# Designing a minibinder against glutathione peroxidase

The target is a eukaryotic glutathione peroxidase: MASQSKTGSVYDFTVKDARGNDVDLSTYKGKVLLIVNVASQCGLTNSNYTELSQLYEKYKNQGLEILAFPCNQFGGQEPGNNEQILETACTRFKAEFPIFDKVEVNGDNAAPLYKHLKSSKGGLFGDSIKWNFSKFLVDKEGNVVDRYAPTTSPLSIEKDVKKLLGIA

The starting binder is: QNYYEHLSEKDLEEVKKLRAQQEIELRMLEENKSKYSEEKYRKYRRTIVDLIEELDEIIRYNQ

Predicted complex (target, then binder):
Amino acid sequence: MASQSKTGSVYDFTVKDARGNDVDLSTYKGKVLLIVNVASQCGLTNSNYTELSQLYEKYKNQGLEILAFPCNQFGGQEPGNNEQILETACTRFKAEFPIFDKVEVNGDNAAPLYKHLKSSKGGLFGDSIKWNFSKFLVDKEGNVVDRYAPTTSPLSIEKDVKKLLGIA
Amino acid sequence: QNYYEHLSEKDLEEVKKLRAQQEIELRMLEENKSKYSEEKYRKYRRTIVDLIEELDEIIRYNQ
Repeated sequence: MASQSKTGSVYDFTVKDARGNDVDLSTYKGKVLLIVNVASQCGLTNSNYTELSQLYEKYKNQGLEILAFPCNQFGGQEPGNNEQILETACTRFKAEFPIFDKVEVNGDNAAPLYKHLKSSKGGLFGDSIKWNFSKFLVDKEGNVVDRYAPTTSPLSIEKDVKKLLGIA
Repeated sequence: QNYYEHLSEKDLEEVKKLRAQQEIELRMLEENKSKYSEEKYRKYRRTIVDLIEELDEIIRYNQ
């Protein structure tokens, strides 16, 4: 039973939205997913939210979805509750992509989705998430196909997104 | 024992960028020190410093 995760896809996972409701990721079948751990008080916050919003606006109607997971494990830079996080993302950063329940991404209590993402694509020096704004790219079949460092700008990922969407 | 494989020039550049970003994050924490309890400040500083030390070790290994 548990061994299915070795060949698994992100569609095998259920996550919590910001209100605590279950969201089955199979609802995103057929979309290209960019999965990002986010924080509102990081030096990378403004540029990442700006560029993620630009990428989303350009490709959301062509099958791109951005799944943002708040995480407070890196310098305590996401301290608020889900309501405060959503308000900041919506009003200050104008984010239109979904922002989910705050999670841990490292350690024994890491969200099962993140355990899967890390085992599917390792980082430059180990599997652990190293900072805010690490990114994972998922193809239309739910396979994790790439991983990007915190300092990789979202717009620099556009080429890979277009390839997976089939539009050049 | 931190054994690191030799990185490509491109991958080493990415490690150096993350290291530079952590210096920015450390400066931000220091500038906002009064917003944190001593316990939280020490915890958050430790997180940043530990990452910088790990990145410095990787950079040194690849020189």

All structures and outcomes here come from computer predictions of the interface, not from measurements.

## L18Y/E25K/E54D

How do two mutations in the binder's first helix and one in its second affect it?

L18Y/E25K/E54D ranks far worse, with no reliable placement on the target. In the parent (the best design so far), Leu18 rests on target Pro150, Glu25 hydrogen-bonds to target Gln77 and the Gly43 backbone, and Glu54 forms a salt bridge with target Lys130. Reversing the charge at 25 could disrupt those hydrogen bonds, but any of the three mutations may be responsible.

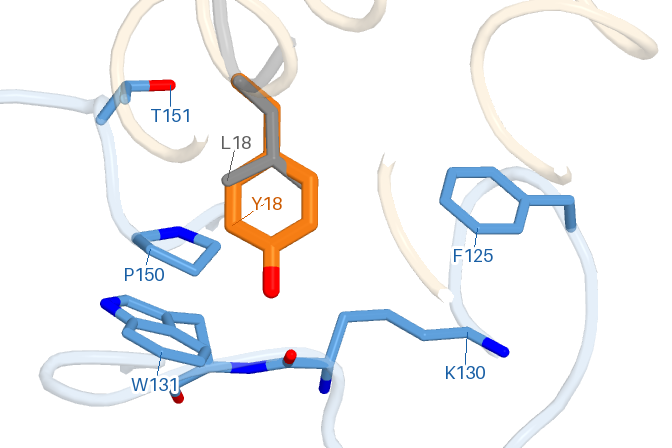
L18Y, laid onto the parent's pose near target Trp131 and Pro150, with the old side chain gray, the new one orange and target residues blue. The close-ups each come from a single predicted structure, whose polar contacts are dashed; the text counts only contacts that most of the models share.

## L55F

What does an aromatic ring do at position 55 in the second helix?

L55F is predicted to be very harmful. Leu55 lies against target Phe125, and with phenylalanine the complex cannot be modelled with confidence. The larger, stiffer side chain may not fit.

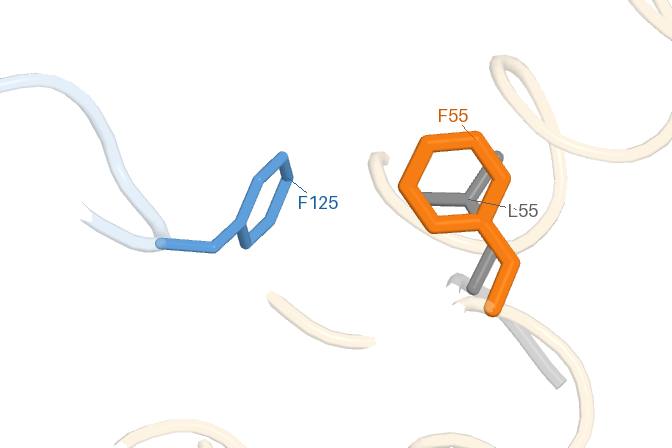
L55F beside target Phe125.

## E14L/Q21L/L51D

What if the first helix gains two leucines and the second trades one for aspartate?

E14L/Q21L/L51D ranks far below the parent and has no dependable pose. Binder Glu14 only grazes the target, but Gln21 sits against target Leu44 and Thr151, and Leu51 against target Lys130. Aspartate might seem a good partner for lysine, yet it removes a nonpolar surface. Its share of the damage is unknown.

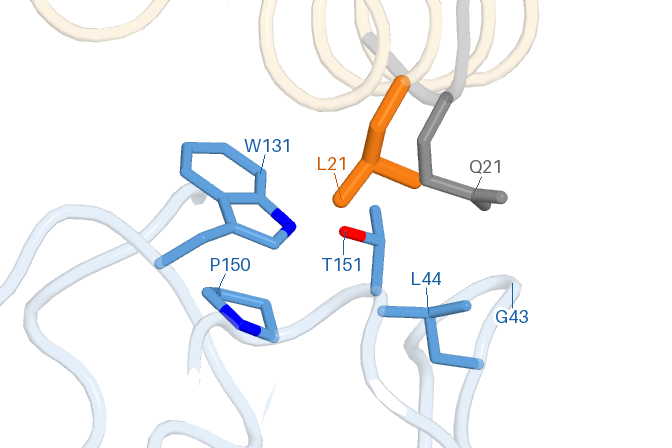
Q21L near target Leu44 and Thr151.

## Y44E

How does an acid fare in place of the second helix's Tyr44?

Y44E is predicted to weaken binding. The tyrosine covers target Gly75 and Gly76, whereas the glutamate meets target Leu124 in a different pose. Glycines leave the backbone exposed, which probably suits a flat ring better than a charge.

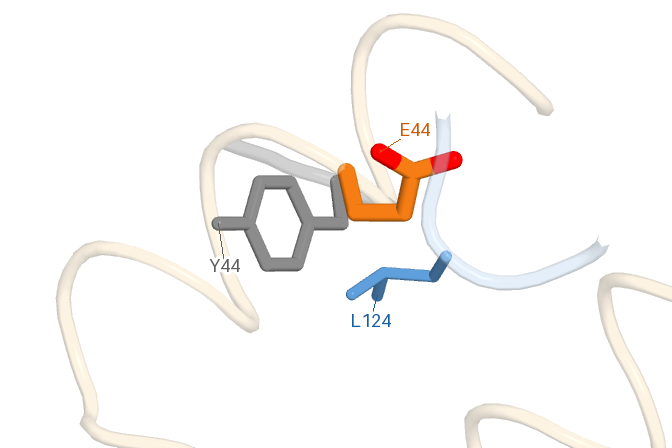
Y44E near target Leu124, with the old binder laid onto the new pose.

## L18F

What happens when Leu18, in the first helix, becomes phenylalanine?

The L18F design ranks worse. The ring retains target Pro150 and adds Phe125, Lys130 and Trp131, while binder Glu14 gains contacts too. However, binder Tyr4 and Glu54 both lose target Phe125, so the extra bulk may disturb the surrounding fit.

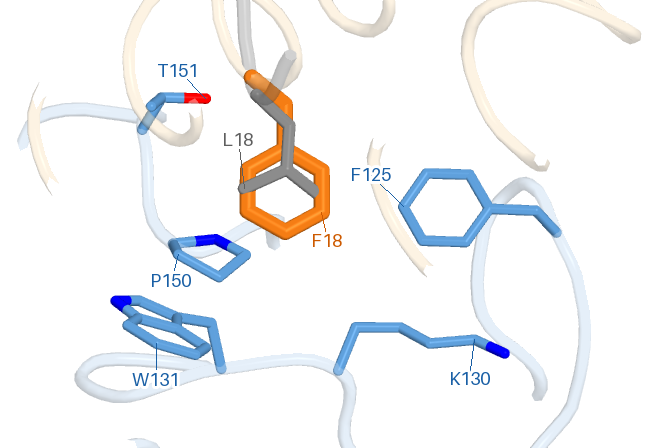
L18F among target Phe125, Lys130, Trp131 and Pro150.

## Y44I

How does a branched aliphatic side chain compare with Tyr44?

Y44I is predicted to be harmful. Isoleucine touches target Gly75 but not Gly76, and binder Tyr4 leaves target Phe125. It offers the glycine backbone neither a flat face nor a side-chain hydrogen bond, which may explain the result.

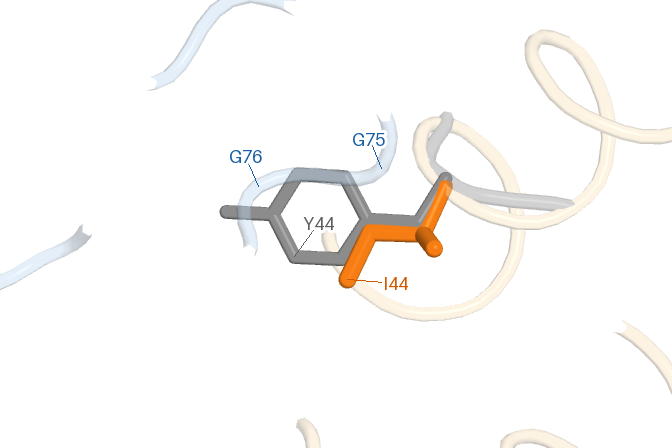
Y44I beside target Gly75 and Gly76.

## D11F/Q21T/Y44L

What comes of pairing leucine at 44 with two mutations in the first helix?

D11F/Q21T/Y44L ranks much worse, and its placement is uncertain. The parent's Asp11 meets target Leu124, Gln21 meets target Leu44 and Thr151, and Tyr44 covers the glycines. With these separate patches altered together, the cause cannot be singled out.

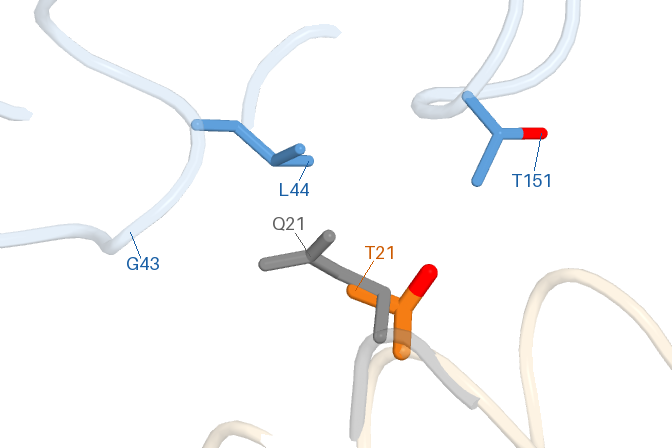
Q21T near target Leu44 and Thr151.

## Y44N

What about a small, neutral amide at position 44?

Y44N is predicted to be harmless, ranking about level with the parent, which is kept. Asparagine gives up target Gly76 but touches Gly75 and hydrogen-bonds to its backbone. That bond plausibly makes up for the missing ring.

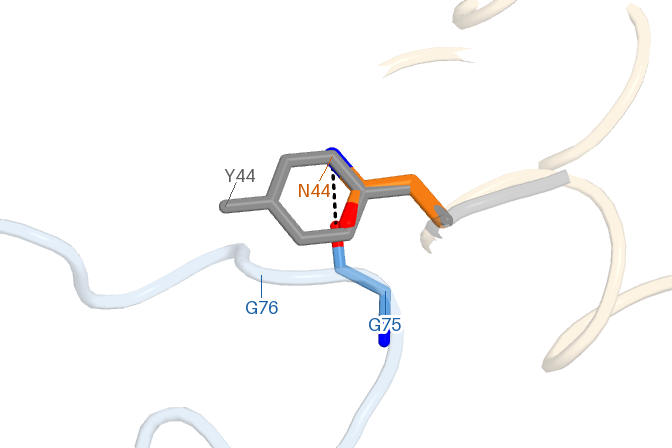
Y44N beside target Gly75 and Gly76.

## L18E/Q22E/M28E

How does the binder respond to three glutamates along its first helix?

Together, L18E/Q22E/M28E are predicted to weaken binding. The pose changes: position 18 moves from target Pro150 to Trp131, position 22 from Trp131 to a salt bridge with Lys130, and position 28 from Gly43 to Phe125. The new ion pair apparently does not repay the loss of the original packing.

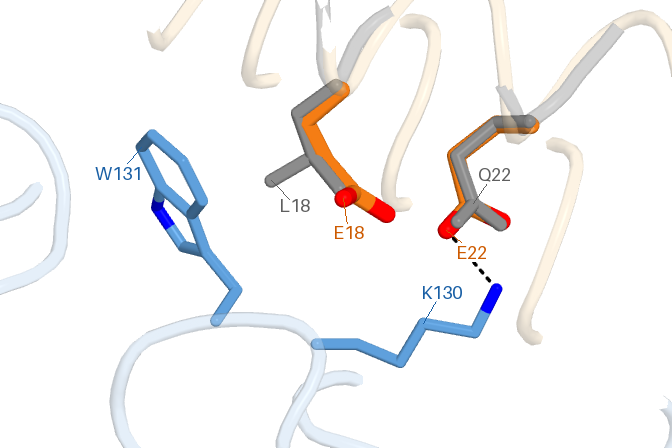
L18E and Q22E near target Lys130 and Trp131, with the old binder laid onto the new pose.

## Y44W/E54K/I58N

What do a larger ring, a reversed charge and a new amide do in the second helix?

Y44W/E54K/I58N ranks worse. Trp44 keeps the target's glycines and adds Gln73. Lys54 and Asn58 still touch target Phe125, but the salt bridge to target Lys130 is gone, and binder Tyr4 and Val15 lose Phe125. These losses may outweigh anything tryptophan offers, though it is not tested alone.

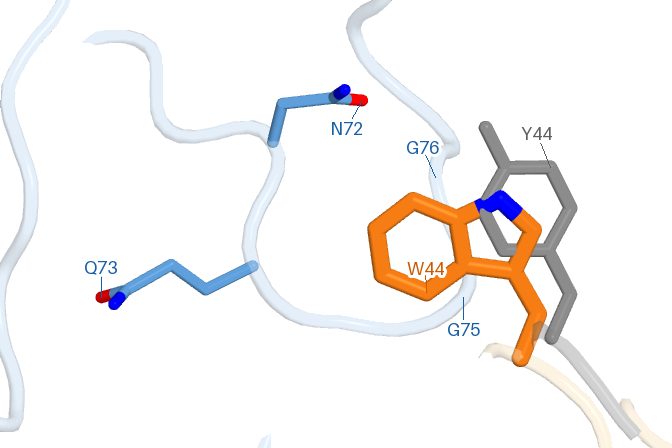
Y44W near target Gln73, Gly75 and Gly76.

## Q22L

What is the effect of replacing the first helix's Gln22 with leucine?

Q22L is predicted to strengthen binding, and this design becomes the parent. Both side chains rest on target Trp131. The gain probably comes from covering the indole ring with a nonpolar group instead of a polar amide, which is costly to take out of water.

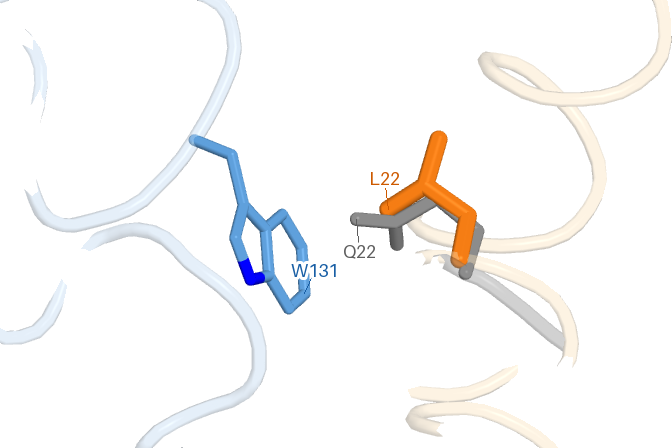
Q22L against target Trp131.

## D11Y/M28W/L55R

How do two aromatics in the first helix and an arginine in the second fare?

D11Y/M28W/L55R ranks far worse than the new parent. Tyr11 still meets target Leu124, but Trp28 loses target Gly43. Arg55 trades packing on target Phe125 for a place near Lys130, where like charges would repel. Binder Val15 also loses Phe125, and Leu51 shifts from Lys130 to Trp131. Arginine is a likely but unproven cause.

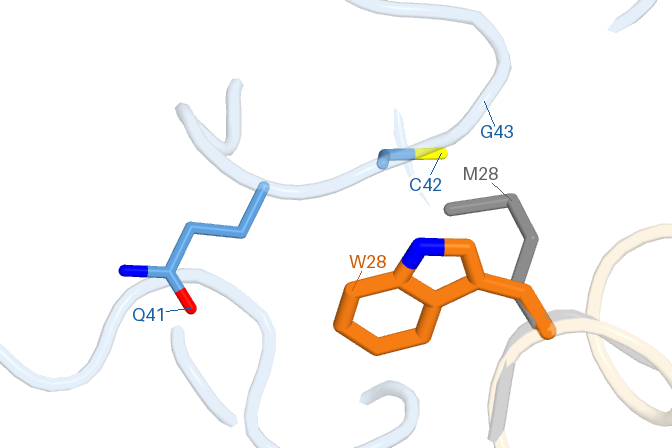
M28W near target Gln41, Cys42 and Gly43.

## T47Q

What happens when Thr47, in the second helix, becomes the longer glutamine?

T47Q is predicted to be helpful and is carried forward with Q22L. Threonine makes no lasting contact, whereas glutamine hydrogen-bonds to the backbone of target Gln73 and Gly75 and lies against Trp131. Its extra length seems to bring an amide within reach of the loop's exposed peptide groups.

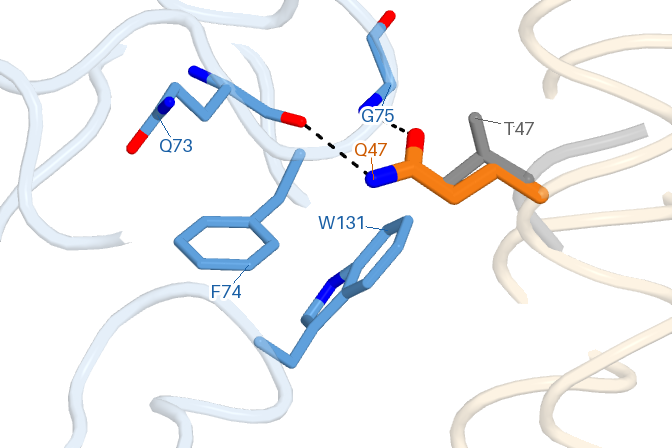
T47Q among target Gln73, Phe74, Gly75 and Trp131.

## L22M/E30Y/Y44N

How does asparagine at 44 do alongside two mutations in the first helix?

L22M/E30Y/Y44N ranks about the same, so the parent stays. Met22 takes over leucine's contact with target Trp131, position 30 remains off the interface, and Asn44 again bonds to the backbone of target Gly75. Each mutation looks tolerable, although small effects could cancel.

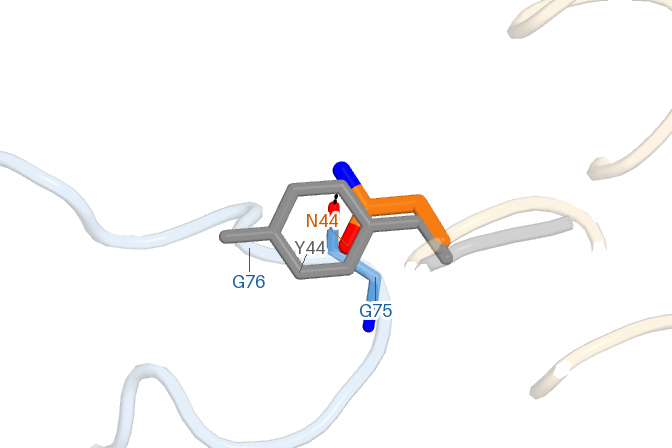
Y44N beside target Gly75 and Gly76.

## E5R/L22M/I58V

What if methionine at 22 comes with arginine in the N-terminal loop and valine in the second helix?

E5R/L22M/I58V ranks better, and all three mutations enter the parent. Arg5 brushes target Gly123 and Leu124, where glutamate had no stable contact. Met22 stays on target Trp131, and Val58 keeps isoleucine's contact with target Phe125. Such small differences do not explain the gain, and no single mutation can take the credit.

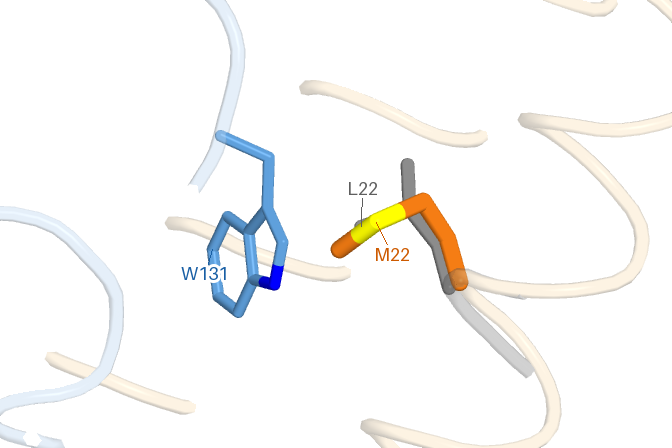
L22M against target Trp131.

## M22F

How does phenylalanine compare with methionine at position 22?

M22F is predicted to weaken binding. The ring still meets target Trp131, but binder Leu51 moves onto that tryptophan and away from target Phe125 and Lys130. Nonpolar character alone seems insufficient, as a rigid ring may crowd a space that leucine and methionine fit.

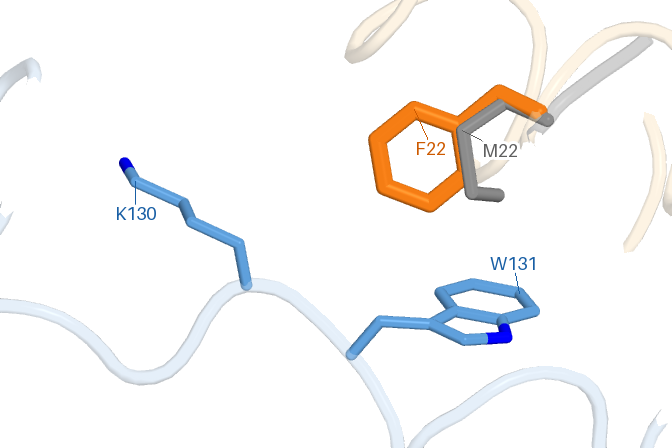
M22F near target Lys130 and Trp131.

## Y36T/Q47K/E54A

What follows from threonine in the binder's connecting loop, with lysine and alanine in the second helix?

Y36T/Q47K/E54A is predicted to be very harmful. Thr36 loses a faint contact with target Gly75. Lys47 only skims target Gln73, giving up glutamine's backbone hydrogen bonds and its packing on target Phe74 and Trp131. Ala54 cannot pair with target Lys130 and hardly reaches Phe125. The losses at 47 and 54 probably matter most.

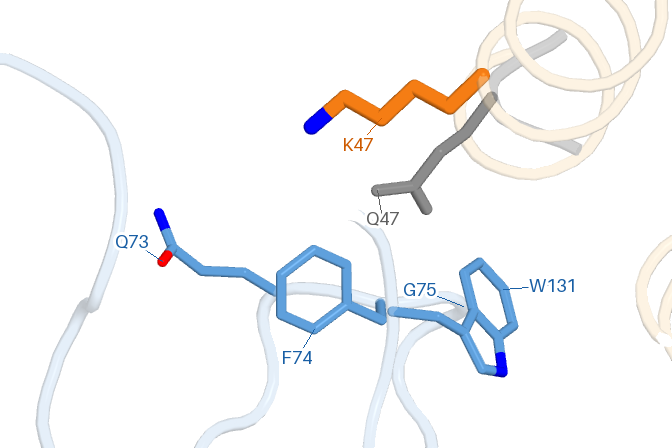
Q47K near target Gln73, Phe74, Gly75 and Trp131.

## Y44N/R46K/R60K

What does asparagine at 44 do together with two arginine-to-lysine swaps in the same helix?

Y44N/R46K/R60K leaves the ranking essentially unchanged, and the parent is retained. Asn44 once more replaces the ring's packing with a hydrogen bond to the backbone of target Gly75. Binder positions 46 and 60 keep their charge and make no sustained target contact.

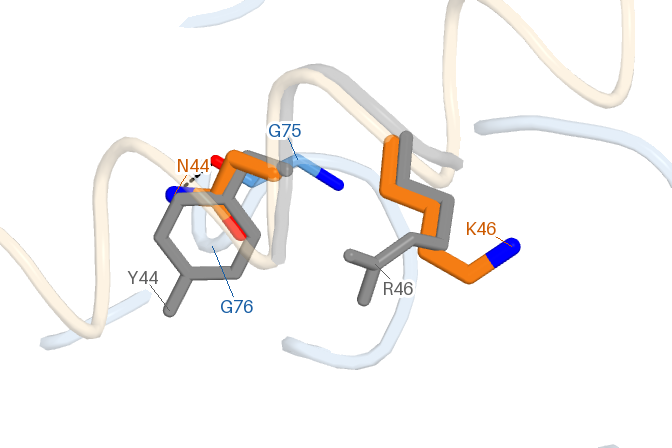
Y44N and R46K, with target Gly75 and Gly76.

## What this target wants from a binder

The best design carries E5R/Q22M/T47Q/I58V, ranks far better than the start and has a confidently predicted interface: QNYYRHLSEKDLEEVKKLRAQMEIELRMLEENKSKYSEEKYRKYRRQIVDLIEELDEVIRYNQ

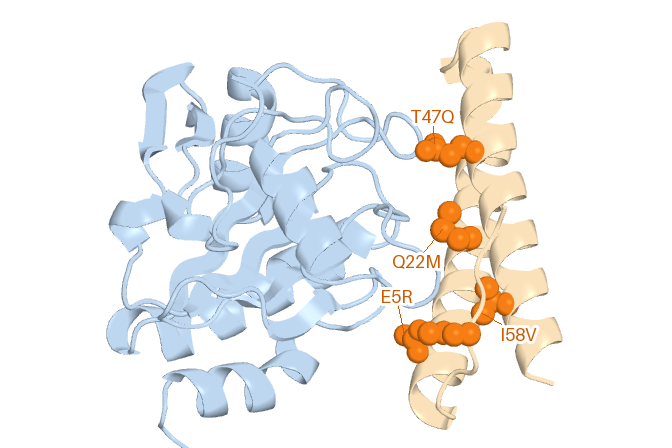
The final complex, with the target pale blue, the binder pale orange and side chains that differ from the start as orange spheres.

The predictions favor moderately sized nonpolar side chains around target Trp131 and Phe125. Leucine or methionine at binder position 22 covers Trp131 alongside Ile48, while Leu18, Leu51, Leu55 and Val58 gather around Phe125 with Tyr4. Phenylalanine at 18, 22 or 55 ranks worse even when it adds contacts.

Along the target loop from Gln73 to Gly76, the models favor neutral side chains that complement the backbone. Glutamine at binder position 47 supplies hydrogen bonds, and position 44 accepts a flat tyrosine or a hydrogen-bonding asparagine about equally. Isoleucine and glutamate do worse at 44.

Binder Glu25, bonded to target Gly43 and Gln77, and Glu54, paired with target Lys130, appear worth keeping, as do Gln21 and Met28 near target Leu44 and Gly43. Every design that alters them ranks worse, though always with other mutations present. With the same caveat, the predictions argue against putting charges in place of the interface leucines or Gln47.